Researcher: The surface this nanobody covers spans helices, strands and loops of a GNAT family acetyltransferase from Bacillota.

The target is: MTERIIDEELKLIPYYRNDEASLPWYQDLDVCKQVDNRDEPYDLDLLHAMYDYLSSHGDCYYIEYKGTLVGDVSLRDNAEVAIVVCKEYQNQHIGRRCVEDMLKLAKEKGMDTVKANIYSFNGQSRRMFEAVGFKKIDEEWYEYQSR

The starting binder, numbered sequentially rather than by an antibody scheme, is: QVQLVETGGGLVQPGGSLRLSCTASGFTFSNYAMNWVRQAPGKGLEWLSGIENGDGETYYADSVKGRFTISRDNAKNTLYLQMNSLQPDDTAVYFCAKQRPSKVTQMGSLSALDYWGQGTQVTVSS

Backbone model:
């Protein structure tokens, strides 16, 4: 798995153990609620379990924006995409650009449909995925169909 | 209105086999990992097996590996558990459970299961 260059400011770095960068993202309770409907922060065991799963059952990347790791994005073997951008860097179109690159990766892998699970209370994420071109197909599920 | 209904339990002799079914409604079945859990008389809950969404990977507790087989038919919204070589200590109520969607897929975690069926009794006795 190799890094992906999105543009001059933004690239995706294949996952490697970097708890100092990543644990704080998952100690933000708003992030935990939005990602997992979870009211508790991650500990290291949970963080490692998550990344171990995502990197063994698909492609998992850190998001590097202007030289700083600001989140992660993954595409599972079942064509499910997920993304976290830390609160400080939200609303700068970072999420949209990363999800668009995951659609390119999905096409490279021959995936005709990409899906995302987005909780009903996560309106920010829903708006971003709709702007990319995903359509709501169930109460918590969105799909993008390749042409 | 998520609903899970288990069937196929009953009385069976030691060494026998049963096939449990779980019919799901109220959600898009193929999008969710599904699990089997049992509770023996006077005991706690024991996770037995899970299957990932879609036609996904299967997982088994050591206590049932090689004897039990989980499968799913997404067209029929049905989860199955084939149980072979049953012994008296397999006597339990068997539950079908839906796994909540999460970025953290912790197969085998009972806390990840958000909806449960009512259970079906399996009794292994001569």
């Amino acid at each position: 798995m190799t890094e992906r260059i999105i543009d001059e400011e933004l690239k995706l770095i294949p996952y490697y153990r970097n708890d100092e960068a990543s644990l704080p993202w998952y100690q933000d309770l708003d992030v935990c609620k939005q990602v997992d409907n979870r009211d508790e922060p991650y500990d290291l065991d949970l963080l490692h379990a998550m990344y171990d799963y995502l990197s063994s059952h698909g492609d998992c990347y850190y998001i590097e924006y202007k030289g700083t790791l600001v989140g992660d994005v993954s595409l599972r073997d079942n064509a499910e995409v997920a993304i976290v951008v830390c609160k400080e860097y939200q609303n700068q179109h970072i999420g949209r650009r990363c999800v668009e690159d995951m659609l390119k990766l999905a096409k490279e892998k021959g995936m005709d449909t990409v899906k995302a699970n987005i909780y009903s209370f996560n309106g920010q994420s829903r708006r971003m995925f709709e702007a990319v071109g995903f359509k709501k197909i169930d109460e918590e599920w969105y799909e993008y169909q390749s042409r | 209105q998520v609903q899970l209904v288990e069937t196929g339990g009953g009385l069976v002799q030691p060494g026998g086999s049963l096939r449990l079914s779980c019919t799901a409604s109220g959600f898009t079945f193929s999008n969710y990992a599904m699990n089997w859990v049992r509770q023996a008389p006077g005991k706690g809950l024991e996770w037995l097996s899970g299957i990932e969404n879609g036609d996904g990977e299967t997982y088994y507790a050591d206590s049932v590996k090689g004897r039990f087989t989980i499968s799913r038919d997404n067209a029929k919204n049905t989860l199955y558990l084939q149980m072979n070589s049953l012994q008296p200590d397999d006597t339990a109520v068997y539950f079908c459970a839906k796994q909540r969607p999460s970025k953290v897929t912790q197969m085998g975690s009972l806390s990840a299961l958000d909806y449960w069926g009512q259970g079906t009794q399996v009794t292994v006795s001569s």

Modeller: Every structure and binding effect here is computed, not measured. Each variant is compared with the parent sequence, the best design so far.

Researcher: Binder Val104, in CDR3, rests against target Tyr42, Leu46 and Met50. Is predicted binding preserved, improved or reduced following V104Y?

Modeller: Improved, so the edit stays. Tyrosine covers target Leu46, Ala49, Met50 and Tyr53, and its ring may suit this largely hydrophobic helix. Binder Asn31 and Arg100 also gain hydrogen bonds.

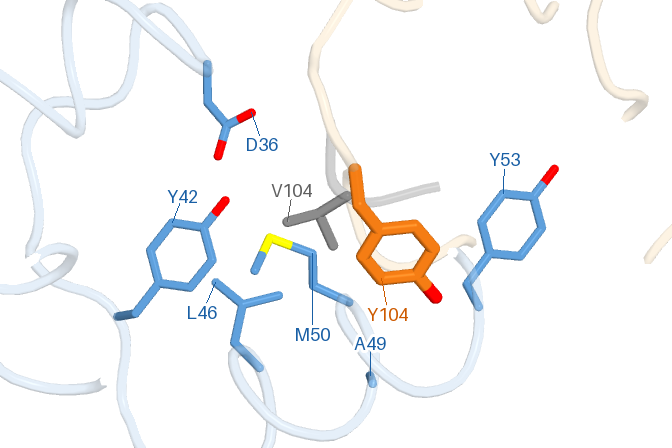
V104Y near target Leu46, Met50 and Tyr53, with the old side chain gray, the new one orange and target residues blue. Here and below, any dashes link polar atoms that lie close in one sampled model; the text follows the consensus of the predictions, so the two can differ.

Researcher: Beside that tyrosine, binder Thr105 now lacks a steady contact. Do Y104W and T105V make the association less stable?

Modeller: No, the modelled association becomes more stable, and both carry forward. Tryptophan adds target Leu54 and a hydrogen bond to Tyr42, while valine meets Tyr53. Either could help by burying more nonpolar surface.

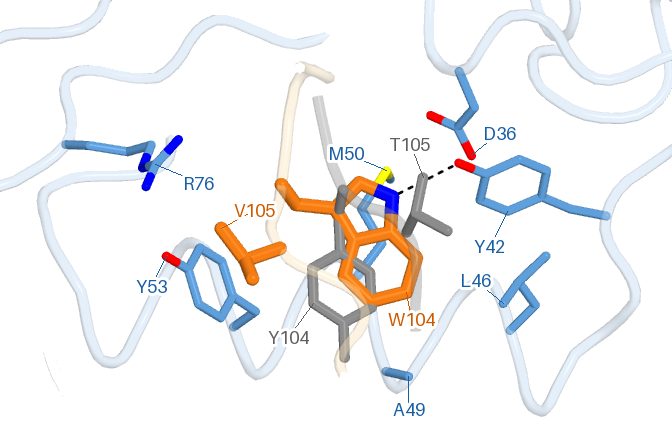
Y104W and T105V near target Tyr42, Met50 and Tyr53.

Researcher: Binder Ser102 touches target Asp36, and Val105 touches Tyr53. Would S102I with V105W make binding worse or better?

Modeller: Worse, by prediction. Both keep their partners, but binder Lys103 loses target Met50. The added bulk may shift the loop.

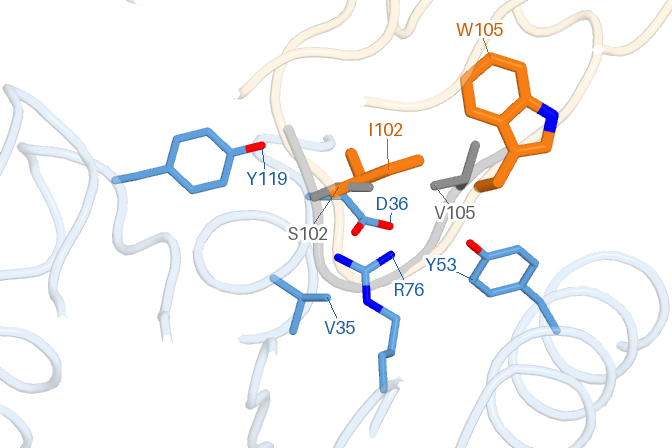
S102I and V105W near target Asp36 and Tyr53.

Researcher: Binder Arg100 hydrogen-bonds to target Asp36's backbone and touches Asn37. Is R100E predicted to be better, worse or the same?

Modeller: Worse. Glutamate bonds to target Asn37 but loses the backbone bond and sits near Glu140, which probably repels it.

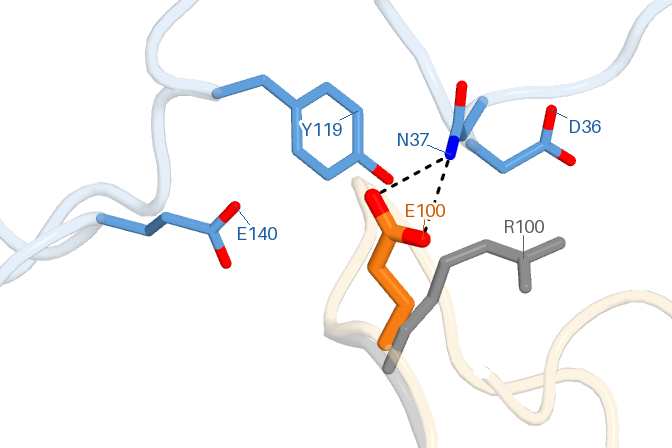
R100E near target Asp36, Asn37 and Glu140.

Researcher: Evaluate V105Y, which replaces the binder's valine against target Tyr53.

Modeller: It probably matches the parent sequence, so valine stays. Tyrosine meets the same residue, apparently gaining little from its size.

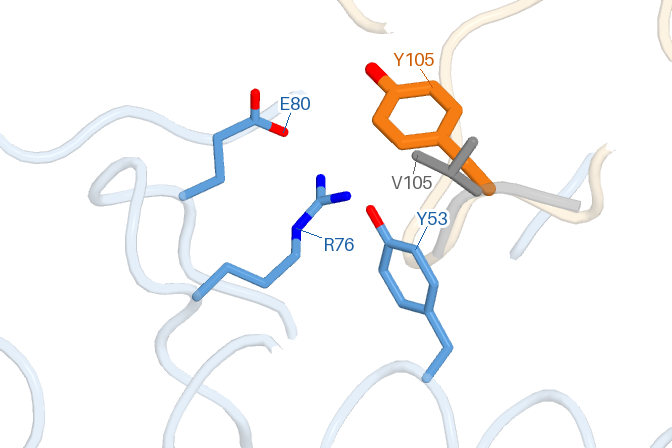
V105Y near target Tyr53 and Arg76.

Researcher: Binder Glu52, in CDR2, hydrogen-bonds to target Tyr53, while Trp104 covers that helix. Describe the change in predicted affinity from E52D with W104V.

Modeller: It falls sharply. No reliable bound arrangement emerges, so contacts cannot explain the loss or separate the edits.

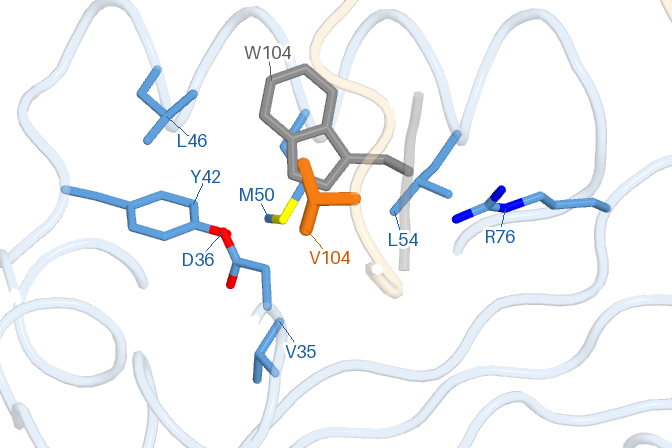
W104V near target Tyr42, Leu46 and Met50.

Researcher: Binder Asn31, in CDR1, bonds to target Lys115 and touches Trp141. Is predicted binding preserved, improved or reduced following N31L with W104G, which removes the ring from the helix?

Modeller: Improved, and both stay. Leucine lies against target Lys115, Asp138 and Trp141, while glycine only grazes the helix. Binder Tyr32 gains a bond to target Glu140, and Lys103 regains a backbone bond to Asp36. Better CDR1 packing or a freer CDR3 could be responsible.

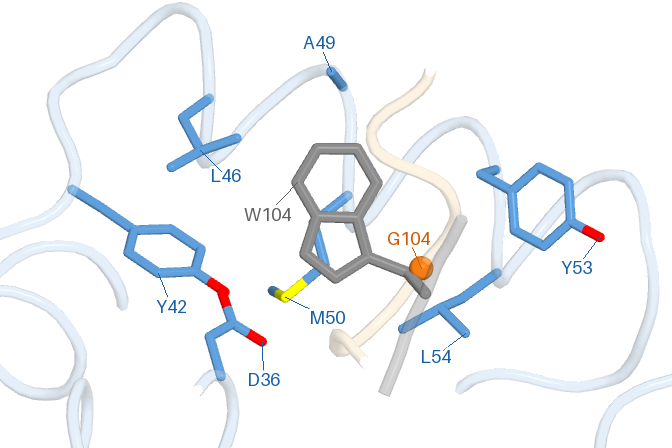
W104G near target Met50, Tyr53 and Leu54.

Researcher: Binder Pro101 sits against target Asn117 and Tyr119, and Glu52 bonds to Tyr53. Do E52R and P101S make the association less stable?

Modeller: Yes, much less stable in the model. Arginine touches target Tyr53 without the hydrogen bond, and serine bonds to Asn117 but no longer packs against Tyr119. Charge reversal and lost proline rigidity are both plausible causes.

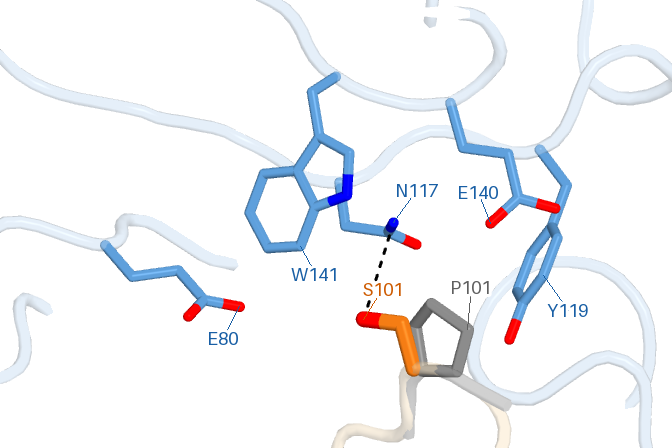
P101S near target Asn117 and Tyr119.

Researcher: Would L31H with P101V make binding worse or better? The binder's leucine touches target Lys115, Asp138 and Trp141, and its proline Asn117 and Tyr119.

Modeller: Worse, as computed. Histidine keeps only target Trp141, with a hydrogen bond, and valine trades packing against Tyr119 for Trp141. Either may fit less snugly.

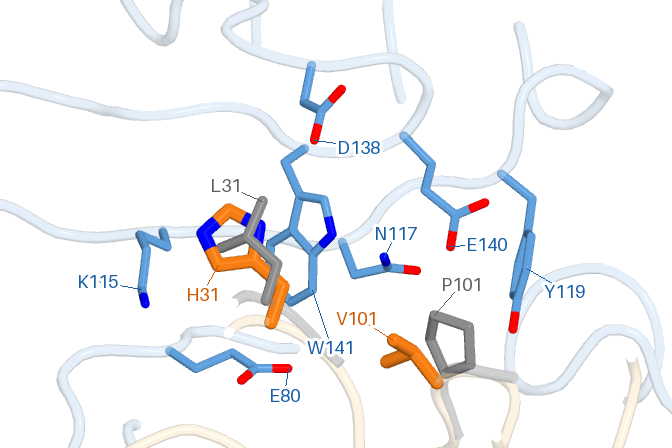
L31H and P101V near target Lys115, Tyr119 and Trp141.

Researcher: Binder Thr28 bonds to target Asp138. Binder Lys103 reaches past hydrophobic residues to bond with target Tyr26 and form a salt bridge with Asp72. Is T28H with K103W better, worse or the same?

Modeller: Far worse, by prediction. Histidine touches target Asp138 without bonding, and tryptophan keeps some hydrophobic contacts but none of lysine's polar ones. Losing the charge pair probably matters, though neither edit is isolated.

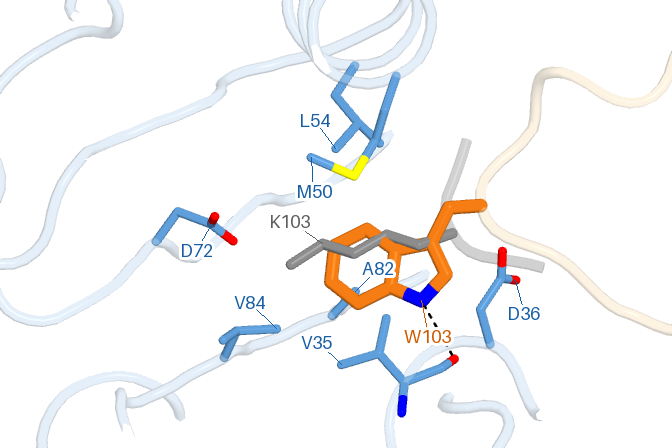
K103W near target Met50, Asp72 and Ala82.

Researcher: Binder Tyr59 only brushes target Tyr53, the hydrogen-bond partner of Glu52. Evaluate E52D with Y59N.

Modeller: It probably underperforms the parent sequence by a wide margin. Aspartate makes only glancing contacts, and asparagine no steady ones. The shorter acid may not reach far enough to bond.

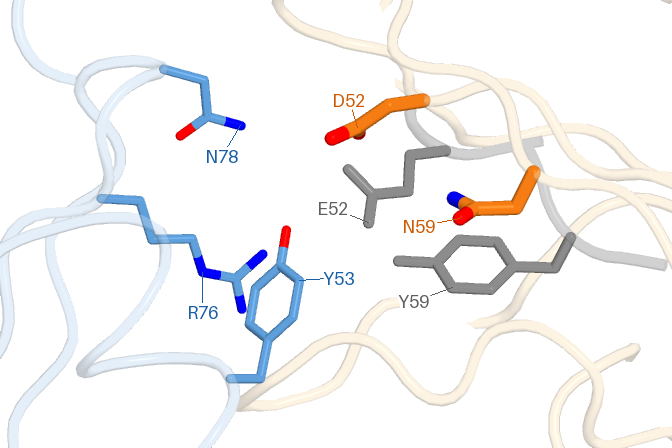
E52D and Y59N near target Tyr53, Arg76 and Asn78.

Researcher: Binder Tyr32 bonds to target Glu140 and Trp141, and Val105 meets Tyr53. How does predicted affinity change with Y32L and V105F?

Modeller: It falls steeply. Phenylalanine adds target Ala49, but leucine loses both hydrogen bonds. Since tyrosine is tolerated at 105, Y32L is the likelier cause.

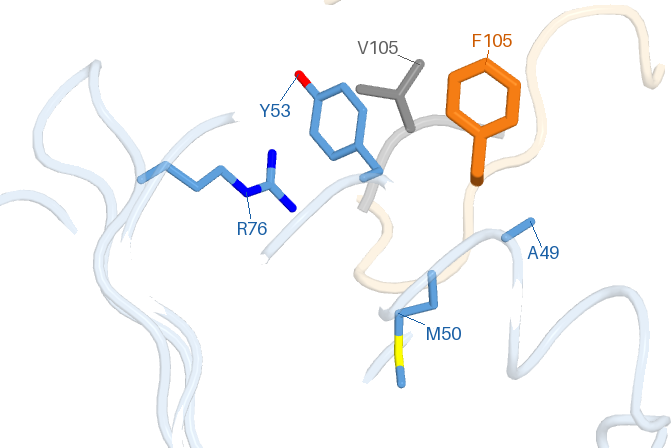
V105F near target Ala49 and Tyr53.

Researcher: Binder Asn53 bonds to target Glu80, and Leu31 lies against Lys115, Asp138 and Trp141. Is predicted binding preserved, improved or reduced following L31R with N53Y?

Modeller: Greatly reduced. The binder's placement is too uncertain for contacts to say why.

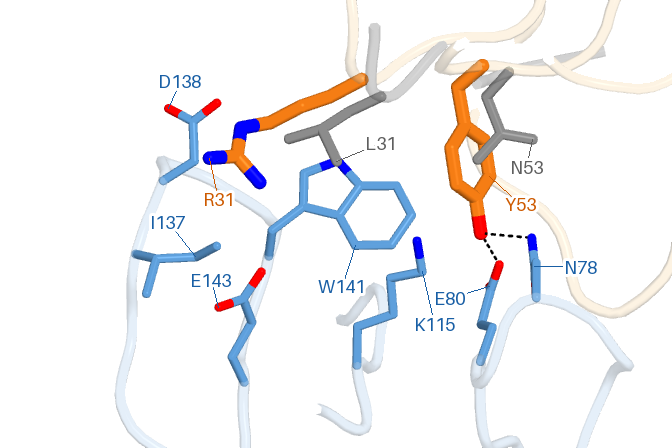
L31R and N53Y near target Glu80, Lys115 and Trp141.

Researcher: Does T28R, replacing the binder's hydrogen-bond partner for target Asp138, make the association less stable?

Modeller: Yes, predicted stability drops. Arginine touches target Asp138 but bonds to Ile137's backbone instead. Threonine's short hydroxyl side chain seems better placed for this acid.

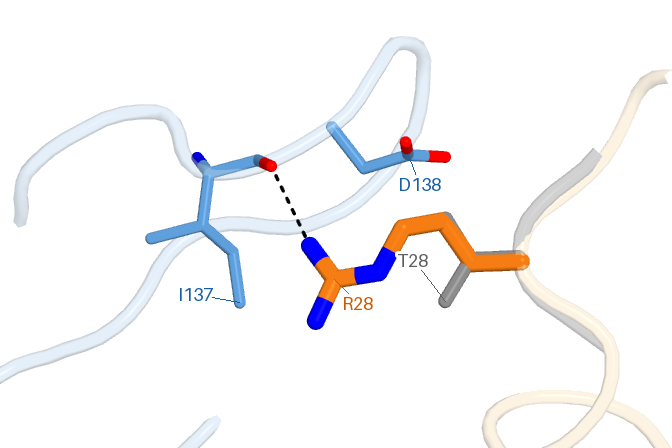
T28R near target Ile137 and Asp138.

Researcher: Binder Leu31 still spans target Lys115, Asp138 and Trp141, and Val105 meets Tyr53. Would L31S with V105T make binding worse or better?

Modeller: Worse, in the model. Serine reaches only target Trp141, while threonine keeps Tyr53. These polar replacements probably bury less hydrophobic surface.

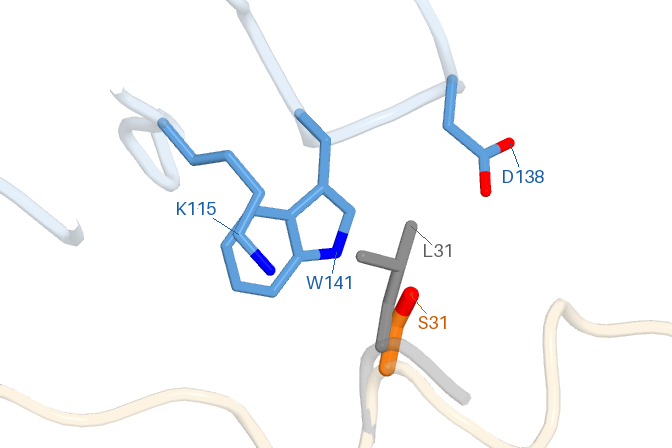
L31S near target Lys115, Asp138 and Trp141.

Researcher: On that same leucine's patch, is L31R alone predicted to be better, worse or the same?

Modeller: Far worse, despite a new salt bridge to target Asp138. Contact with Lys115 disappears, and binder Glu52, Asn53 and Glu57 all lose contacts. Accommodating the long, charged side chain may displace CDR2.

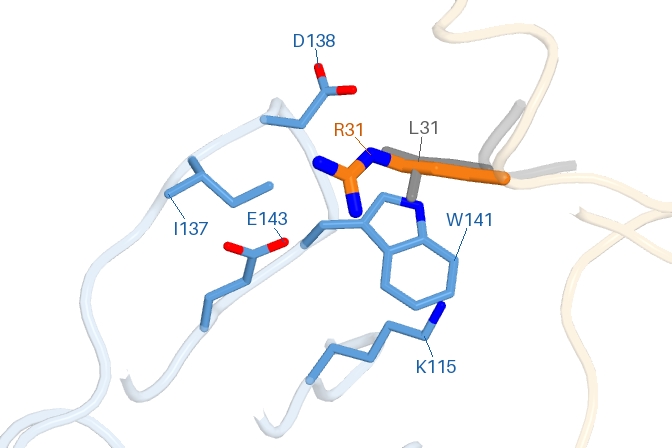
L31R near target Lys115, Asp138 and Trp141.

Researcher: Binder Arg100 bonds to target Asp36's backbone but lies near Arg38, and binder Ser102 touches Asp36. Evaluate R100K with S102I.

Modeller: It probably outperforms the parent sequence, and both edits stay. Lysine bonds to the target backbone at Asp36 and Asn37, perhaps with less repulsion from Arg38. Isoleucine still touches Asp36, and the two contributions cannot be separated.

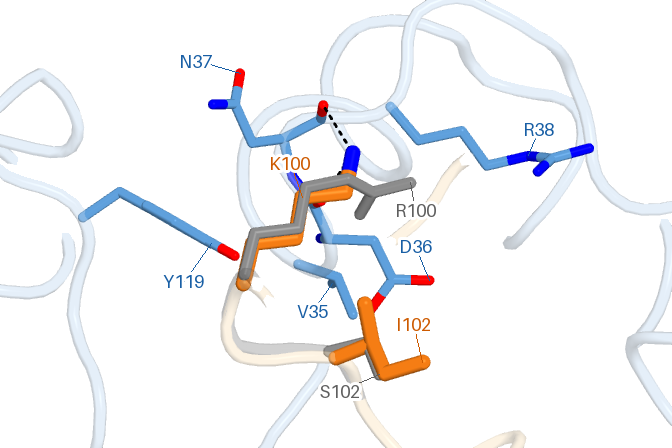
R100K and S102I near target Asp36, Asn37 and Arg38.

Researcher: Describe the change in predicted affinity from L31F, replacing the leucine against target Lys115, Asp138 and Trp141.

Modeller: It holds steady, so leucine stays. Phenylalanine exchanges target Lys115 for Ile137, apparently packing about as well.

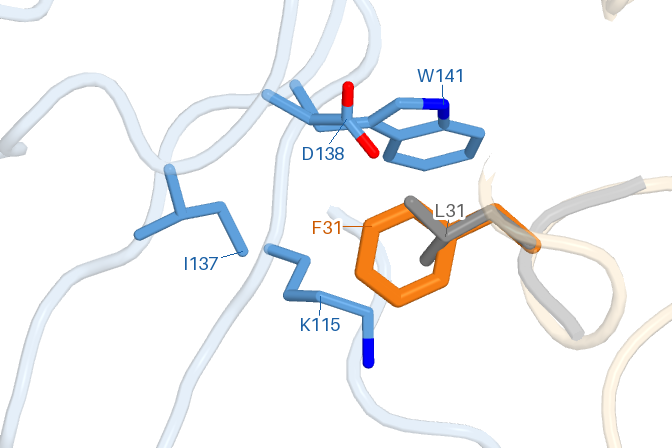
L31F near target Ile137, Asp138 and Trp141.

Researcher: Which design is best overall?

Modeller: The one carrying N31L, R100K, S102I, W104G and T105V, with that glycine replacing the original valine. It is predicted to bind far better than the start, with a confidently modelled interface.

Its sequence is: QVQLVETGGGLVQPGGSLRLSCTASGFTFSLYAMNWVRQAPGKGLEWLSGIENGDGETYYADSVKGRFTISRDNAKNTLYLQMNSLQPDDTAVYFCAKQKPIKGVQMGSLSALDYWGQGTQVTVSS

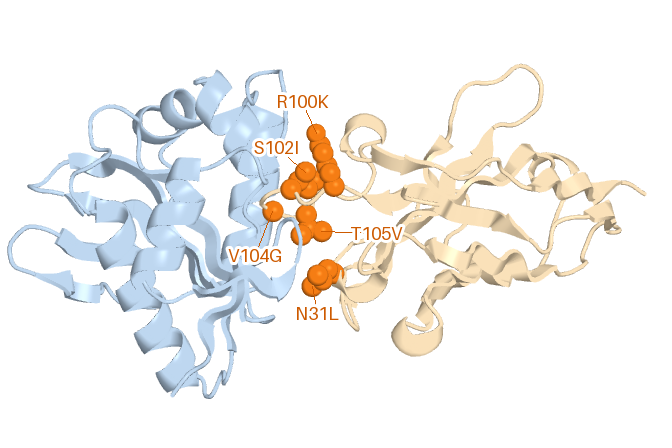
The whole final complex, with the target pale blue, the binder pale orange and side chains that differ from the start as orange spheres.

Researcher: What does this target want from a binder?

Modeller: In CDR3, the predictions favor Lys103 reaching target Tyr26 and Asp72, Pro101 against Asn117 and Tyr119, and Lys100 with Ile102 beside Asp36. Valine suffices at binder position 105. Position 104 accepts an aromatic ring, yet glycine works when paired with Leu31.

In CDR1, they favor leucine or phenylalanine at 31 against target Trp141, flanked by the hydrogen bonds of binder Thr28 and Tyr32. In CDR2, they favor keeping Glu52, which in the final design bonds to target Tyr53 and pairs with Arg76, along with Asn53 facing Glu80.

They argue against glutamate at binder position 100 and arginine at 28 or 31, even with a target acid nearby. Replacing binder Tyr32, Glu52, Pro101 or Lys103 also looks costly, though that evidence comes only from paired edits.